Scientist: The target is a helix-turn-helix transcriptional regulator from Betaproteobacteria, with this sequence: MPPSIKPSDAQQRFASNMRRIRLAKNLTQEKVAEAADLHVNYISSVERAKRNISIRNIERIAIALDVPMSVLLMDEQEAQHTPAPLPASNPSKGP

The starting design is an 88-residue minibinder: SMIEMKIRILLKKAKALAIKLKAAGKSNDRILDKVAPFMKKWLKENGLEKHAYNIVLANVPDIDALLAELDAANGGEGDDAADADDDD

Predicted structure:
Amino acid sequence: MPPSIKPSDAQQRFASNMRRIRLAKNLTQEKVAEAADLHVNYISSVERAKRNISIRNIERIAIALDVPMSVLLMDEQEAQHTPAPLPASNPSKGP
Amino acid sequence: SMIEMKIRILLKKAKALAIKLKAAGKSNDRILDKVAPFMKKWLKENGLEKHAYNIVLANVPDIDALLAELDAANGGEGDDAADADDDD
């Protein structure tokens, strides 16, 4: 991947999803790092959107959190800009 | 709507706890590590244990945003590790 890519919505989205899922499962950054076989400083930097994470490490973190990779990549940023109902499954994309 | 009322009460309590811990000088990660278990315990005690994962999942971003607002007001953004690509 070209190193000139700046932090993106994908990095921010992953960081936000990872943090909220980790906390919802009552896991520390240390526990996730151990389960993913990654350093805790790496986990911390990912949660602050400071790392261009490889797909291999996305998979490791997904396994450590026991969630599908897709859940970690969900579009949460659009939900923040639109005060749609949180469990809304479809209407937010309408005209 | 009883569930919605309970969630509103919980979020108010969770935000109050987060503010108190922030005033006490705790880091945001330390604060979230205290607030999330508090929310889960409260939900269990109030009959919402089966919903606890999803309620925490949906509402932790509000706590995170509050903490970020408090940091902005106090000029507290500063711990940048440089962006780095992963090495495999």

What is the site like?

Colleague: It centres on a helical stretch of the target, where R19, R20, R22 and K25 surround the nonpolar I21, L23 and A24. Target N26 follows in a loop, and Q29, S44, E47 and R48 add further helical surface. The starting binder cannot be placed on the target with confidence. All the structures and changes in binding here come from computation, not measurement.

Scientist: What does D33A do, in the binder's second helix?

Colleague: It ranks worse, so the start remains the incumbent, our best design so far. The substitution removes a negative charge, but neither version has a reliable pose, so contacts cannot explain the result.

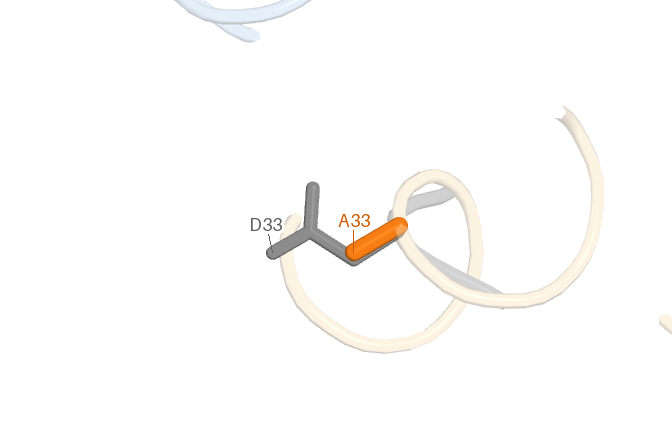
Binder substitution D33A, with the old side chain gray and the new one orange; target residues are blue in close-ups, though none is near enough here. The close-ups each come from a single predicted structure, whose polar contacts are dashed; a bond that most other predictions lack is treated as absent in the text.

Scientist: And Y53Q+D83Y, in helix 3 and the binder's tail?

Colleague: That is a predicted loss. An aromatic ring leaves the helix and another replaces an acid in the tail. The placement is still uncertain, and I cannot say which substitution matters.

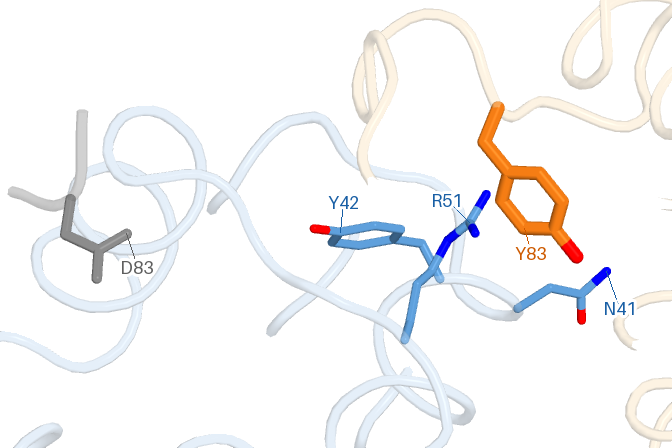
Binder D83Y with target N41, Y42 and R51.

Scientist: What about D86W, further along the tail?

Colleague: Computed binding is about level with the start. Trading this acid for a large aromatic group leaves the binder without a settled pose, and the substitution is not kept.

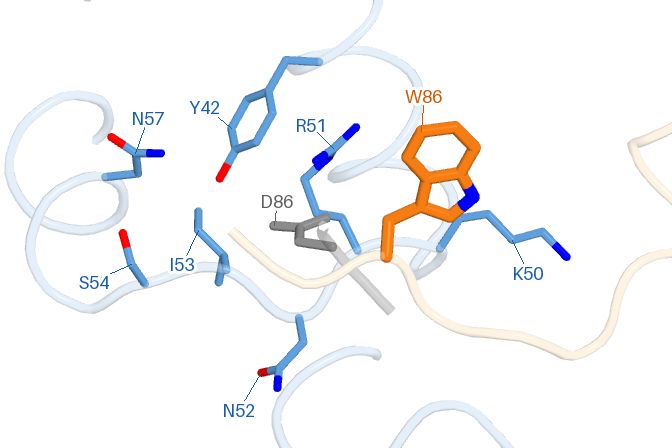
Binder D86W with target Y42, K50 through S54, and N57.

Scientist: How does L32K+P37Y fare, both in helix 2?

Colleague: It is a poorer predicted binder than the start. A nonpolar side chain becomes charged and a proline becomes aromatic, but there is no dependable interface from which to read the cause.

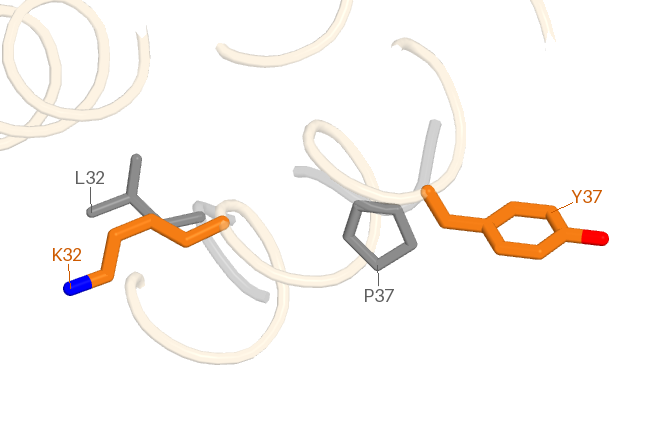
Binder L32K+P37Y, with no target residue near enough to draw.

Scientist: And A81V in the tail?

Colleague: It ranks about the same. A somewhat larger nonpolar group leaves the pose unresolved, and the start is still the incumbent.

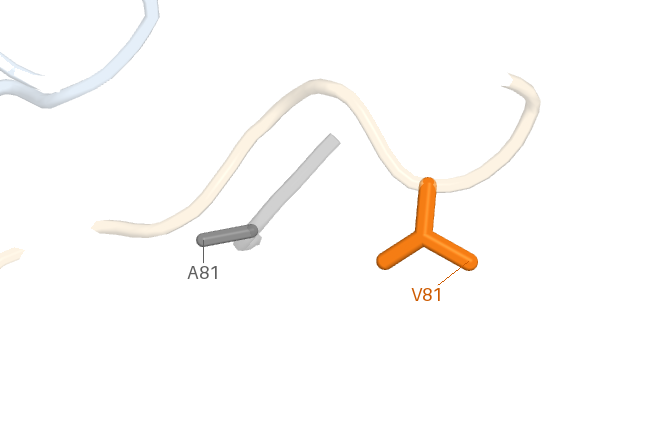
Binder A81V, with no target residue within drawing range.

Scientist: What happens with P37K+D64E, in helices 2 and 3?

Colleague: Computed binding goes up sharply, and this variant becomes the incumbent. The binder now has a defined pose, with its E64 lying against target R19 in a salt bridge, while its K37 only grazes target N26. Glutamate reaches one carbon further than aspartate, which may suit the arginine. Removing proline may also steady helix 2, since proline lacks the backbone NH that helical hydrogen bonding needs. The substitutions arrive together, so neither can take sole credit.

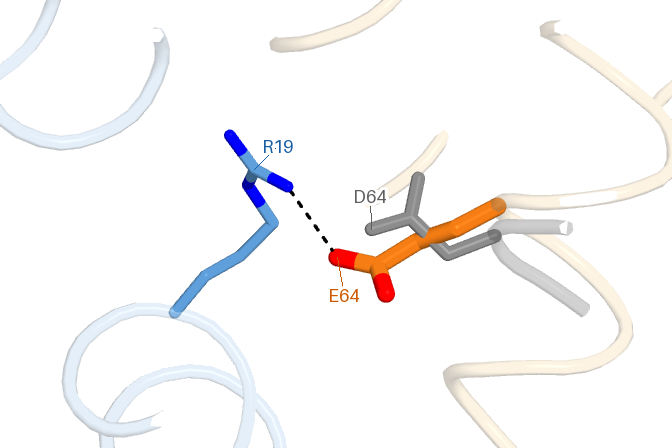
Binder D64E with target R19.

Scientist: With those in place, what does A36L do in helix 2?

Colleague: It ranks far worse. Binder A36 rests against target L23, and with leucine the pose is no longer reliable. I infer that the helices sit close enough here to admit a methyl group and little more.

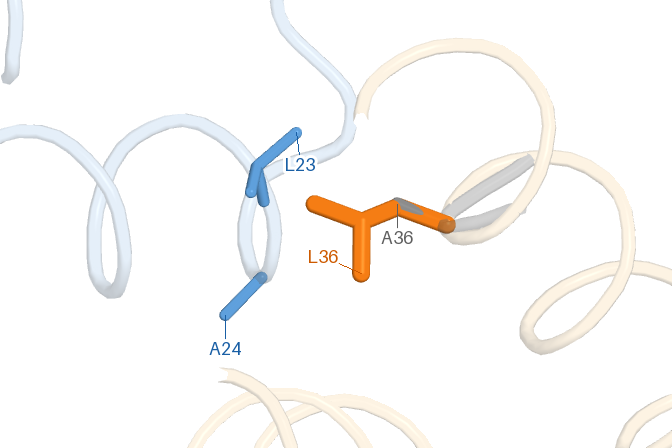
Binder A36L with target L23 and A24.

Scientist: What about A82W in the tail?

Colleague: There is no appreciable predicted change, so the incumbent stays. Binder A82 has no lasting contact, and tryptophan just brushes target R48. Meanwhile binder D87 loses its hydrogen bond to target Y42 and its packing against Y42 and I53, which suggests that those tail contacts count for little.

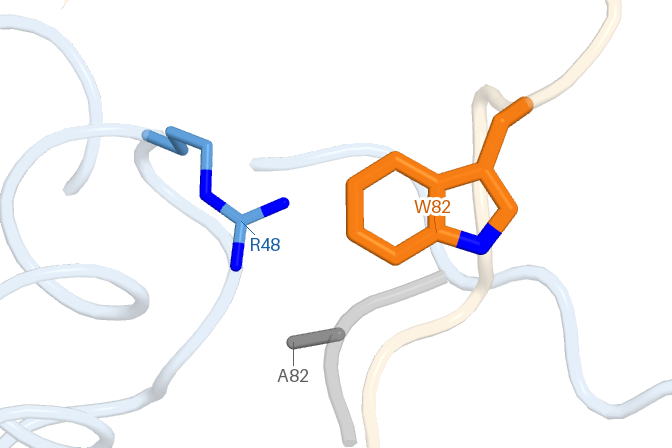
Binder A82W with target R48.

Scientist: And A36N+D85H, in helix 2 and the tail?

Colleague: A large predicted loss follows, and the placement becomes uncertain. Binder D85 has no steady partner in the incumbent, whereas asparagine at 36 would put a larger, polar group against target L23. Crowding would fit both this and A36L, though D85H may contribute.

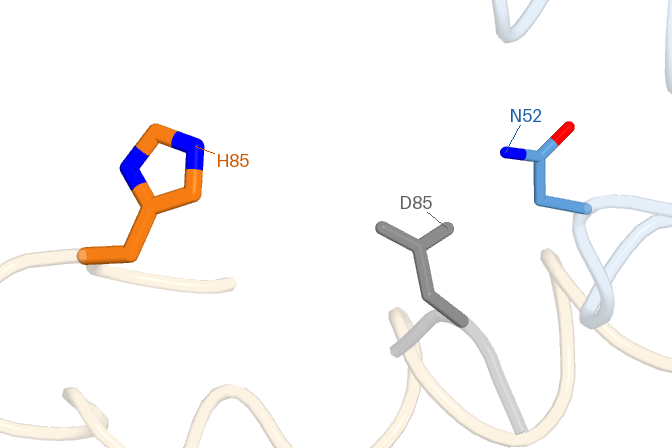
Binder D85H with target N52.

Scientist: How about D29Q+D85E, also in helix 2 and the tail?

Colleague: Computed binding goes down. Binder D29 hydrogen-bonds to target Q29 and S44. The new glutamine keeps the bond and packing with target Q29 but loses S44, while binder E85 only skims target R51. Removing the acid near target E47 should ease repulsion, so the S44 bond may be worth more than that relief, but the pair does not isolate it.

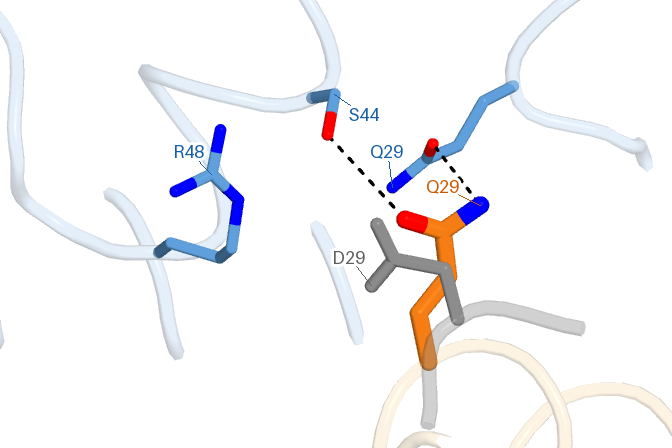
Binder D29Q with target Q29, S44 and R48.

Scientist: What comes of L32F+N54E, in helices 2 and 3?

Colleague: This is a better predicted binder, and both substitutions join the incumbent. Binder L32 touches target L23, while F32 spans L23 and R19. A flat ring can plausibly cover both the leucine and the arginine's hydrocarbon stem. Binder E54 meets target A84, where asparagine has no steady contact. Elsewhere, binder K40 gains a hydrogen bond to the backbone of target L23 and packing against A24, and binder E64 gains a hydrogen bond to target S16. Either substitution could be responsible.

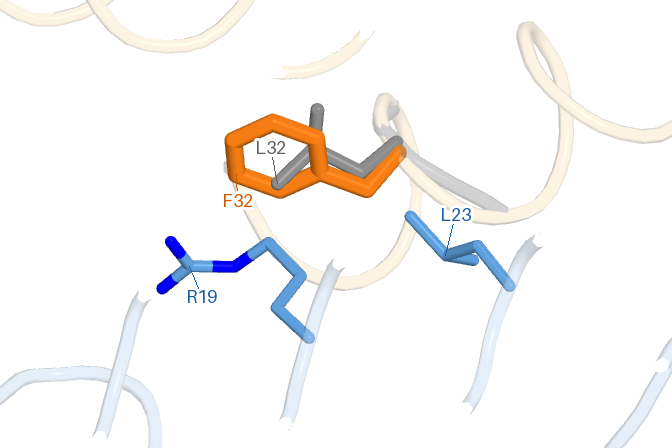
Binder L32F with target R19 and L23.

Scientist: What does V60Y+A84Q do, in the binder's helix 3 and tail?

Colleague: It ranks far below the incumbent. Binder V60 nestles among target R19, R20 and L23, while binder A84 only brushes target K50 and R51. The variant has no trustworthy pose. Tyrosine is probably too large for the valine's space, although the tail substitution cannot be excluded.

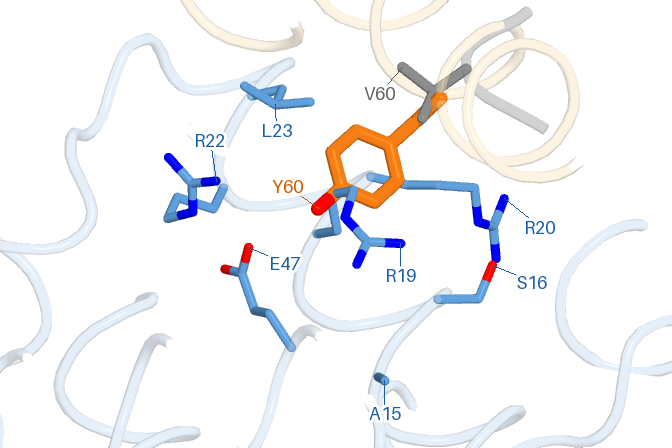
Binder V60Y with target residues including R19, R20 and L23.

Scientist: And F32Q+A84K, in helix 2 and the tail?

Colleague: Computed binding falls steeply. Binder Q32 still touches target L23 but gives up R19, and binder K84 finds no steady partner. The hydrogen bonds from binder K40 to the target L23 backbone and from binder E64 to target S16 also disappear. A flexible amide seems a poor replacement for the ring, though a lysine near target K50 and R51 could be unfavorable too.

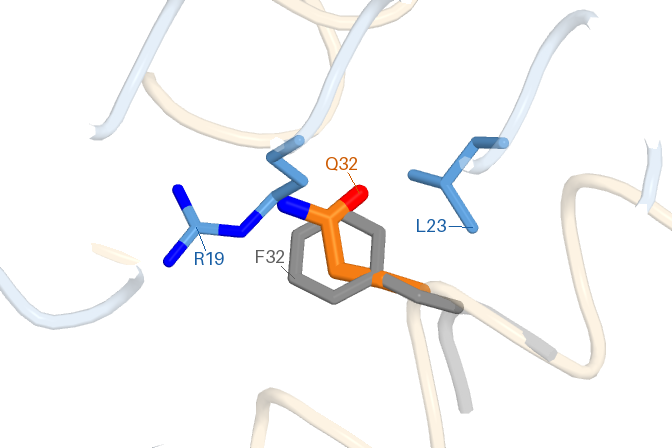
Binder F32Q with target R19 and L23.

Scientist: What about L57W alone, in helix 3?

Colleague: That makes a much poorer predicted binder. Binder L57 fits against target R20, I21 and A24, and with tryptophan the binder can no longer be placed reliably. Both side chains are hydrophobic, so size and shape are the likely problem.

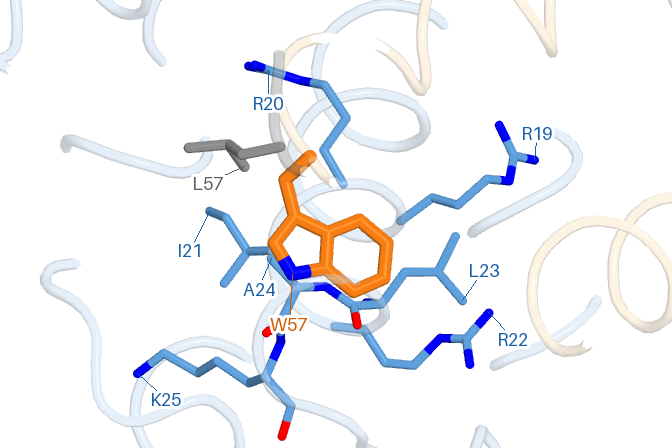
Binder L57W with target R19 through K25.

Scientist: And V56F, next to it?

Colleague: The predicted loss is large. Binder V56 lies against target L23 and A24, and phenylalanine leaves no settled pose. Because target A24 is so small, the helices can approach closely there, and a ring may wedge them apart.

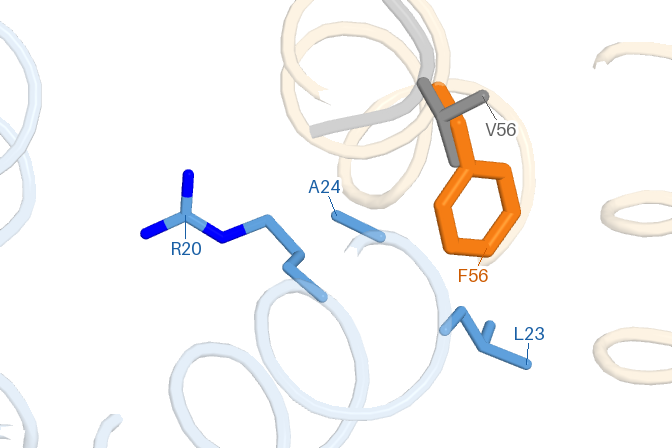
Binder V56F with target R20, L23 and A24.

Scientist: How does K40H fare, in helix 2?

Colleague: It gives a large predicted gain and becomes the incumbent. Binder K40 hydrogen-bonds to target N26 and the backbone of L23, and rests against A24 and N26. H40 keeps the N26 packing and bonds to the backbone of target L23, A24 and N26, where the helix turns into a loop. Its compact polar ring may match those exposed backbone groups better than a flexible lysine.

Elsewhere, binder E64 gains packing and a salt bridge with target R20 while losing its bond to S16. Binder D80 gains a salt bridge with target R48, and binder D87 leaves target S54. The gain belongs to K40H, but it may act partly through these shifts.

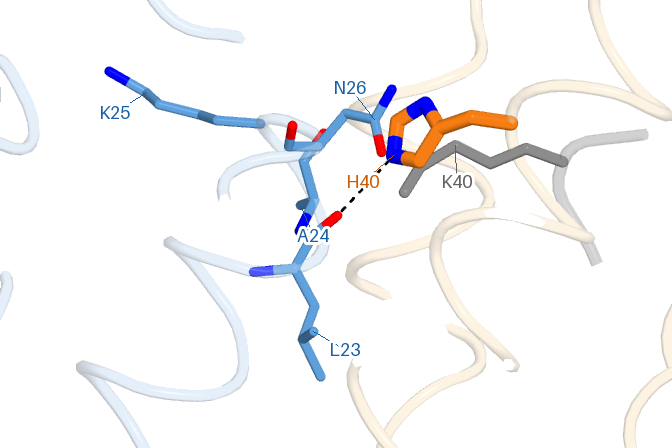
Binder K40H with target L23, A24, K25 and N26.

Scientist: What about R30H+A81M, in helix 2 and the tail?

Colleague: Computed binding is essentially unchanged, and the incumbent holds. Histidine loses the hydrogen bond that binder R30 makes to target Q29, while binder M81 lightly touches target S44, S45, R48 and K50. Either that bond matters little or the two effects offset each other.

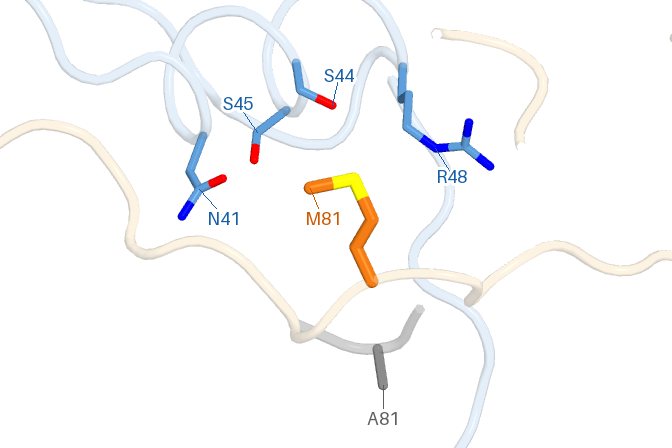
Binder A81M with target N41, S44, S45 and R48.

Scientist: And F32Y+D83A, in the same two regions?

Colleague: It ranks about level and is not carried forward. Binder Y32 covers target R19 and L23 as phenylalanine does, suggesting that the ring matters and the hydroxyl is tolerated. Binder position 83 has no steady contact either way. Binder D87 picks up packing with target I53 and S54 and a bond to the S54 backbone, without evident benefit.

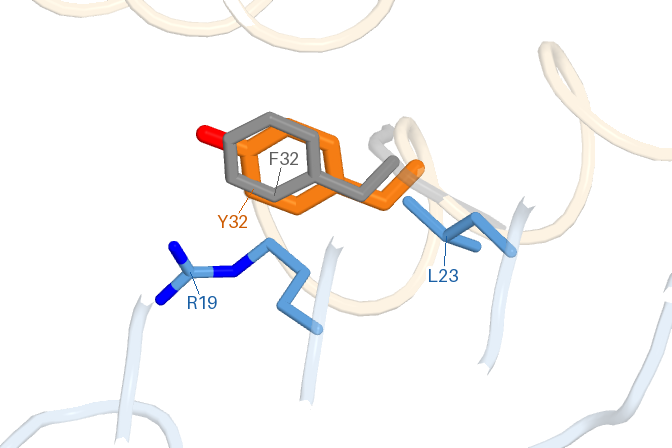
Binder F32Y with target R19 and L23.

Scientist: Which design is best overall?

Colleague: The one carrying L32F+P37K+K40H+N54E+D64E, which ranks far better than the start and has a confidently predicted interface. Its sequence is: SMIEMKIRILLKKAKALAIKLKAAGKSNDRIFDKVAKFMHKWLKENGLEKHAYEIVLANVPDIEALLAELDAANGGEGDDAADADDDD

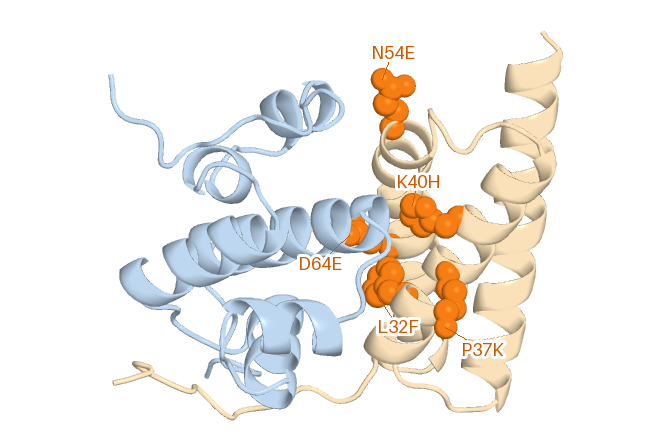
The whole final complex, with the target pale blue, the binder pale orange and the side chains that differ from the start as orange spheres.

Scientist: So what does this target want from a binder?

Colleague: The predictions favor a close nonpolar fit of helices 2 and 3 around target L23 and A24. That means a small alanine at binder position 36, modest aliphatic side chains at V56, L57 and V60, and an aromatic ring at 32 across target R19 and L23. Binder Y53 extends the packing to target K25 and A84, and binder P61 meets target R20.

Around that core, they favor histidine at binder position 40 for the backbone at the target helix's end, and acids facing the arginines: binder E64 with target R19 and R20, D33 with R22, and D80 with R48. Binder D29, bonded to target S44, also seems worth keeping.

They argue against extra bulk at binder positions 36, 56 and 57, and probably against bulk at 60 or a flexible polar side chain at 32, where the evidence comes from paired substitutions. Larger nonpolar residues in the tail bring no predicted gain.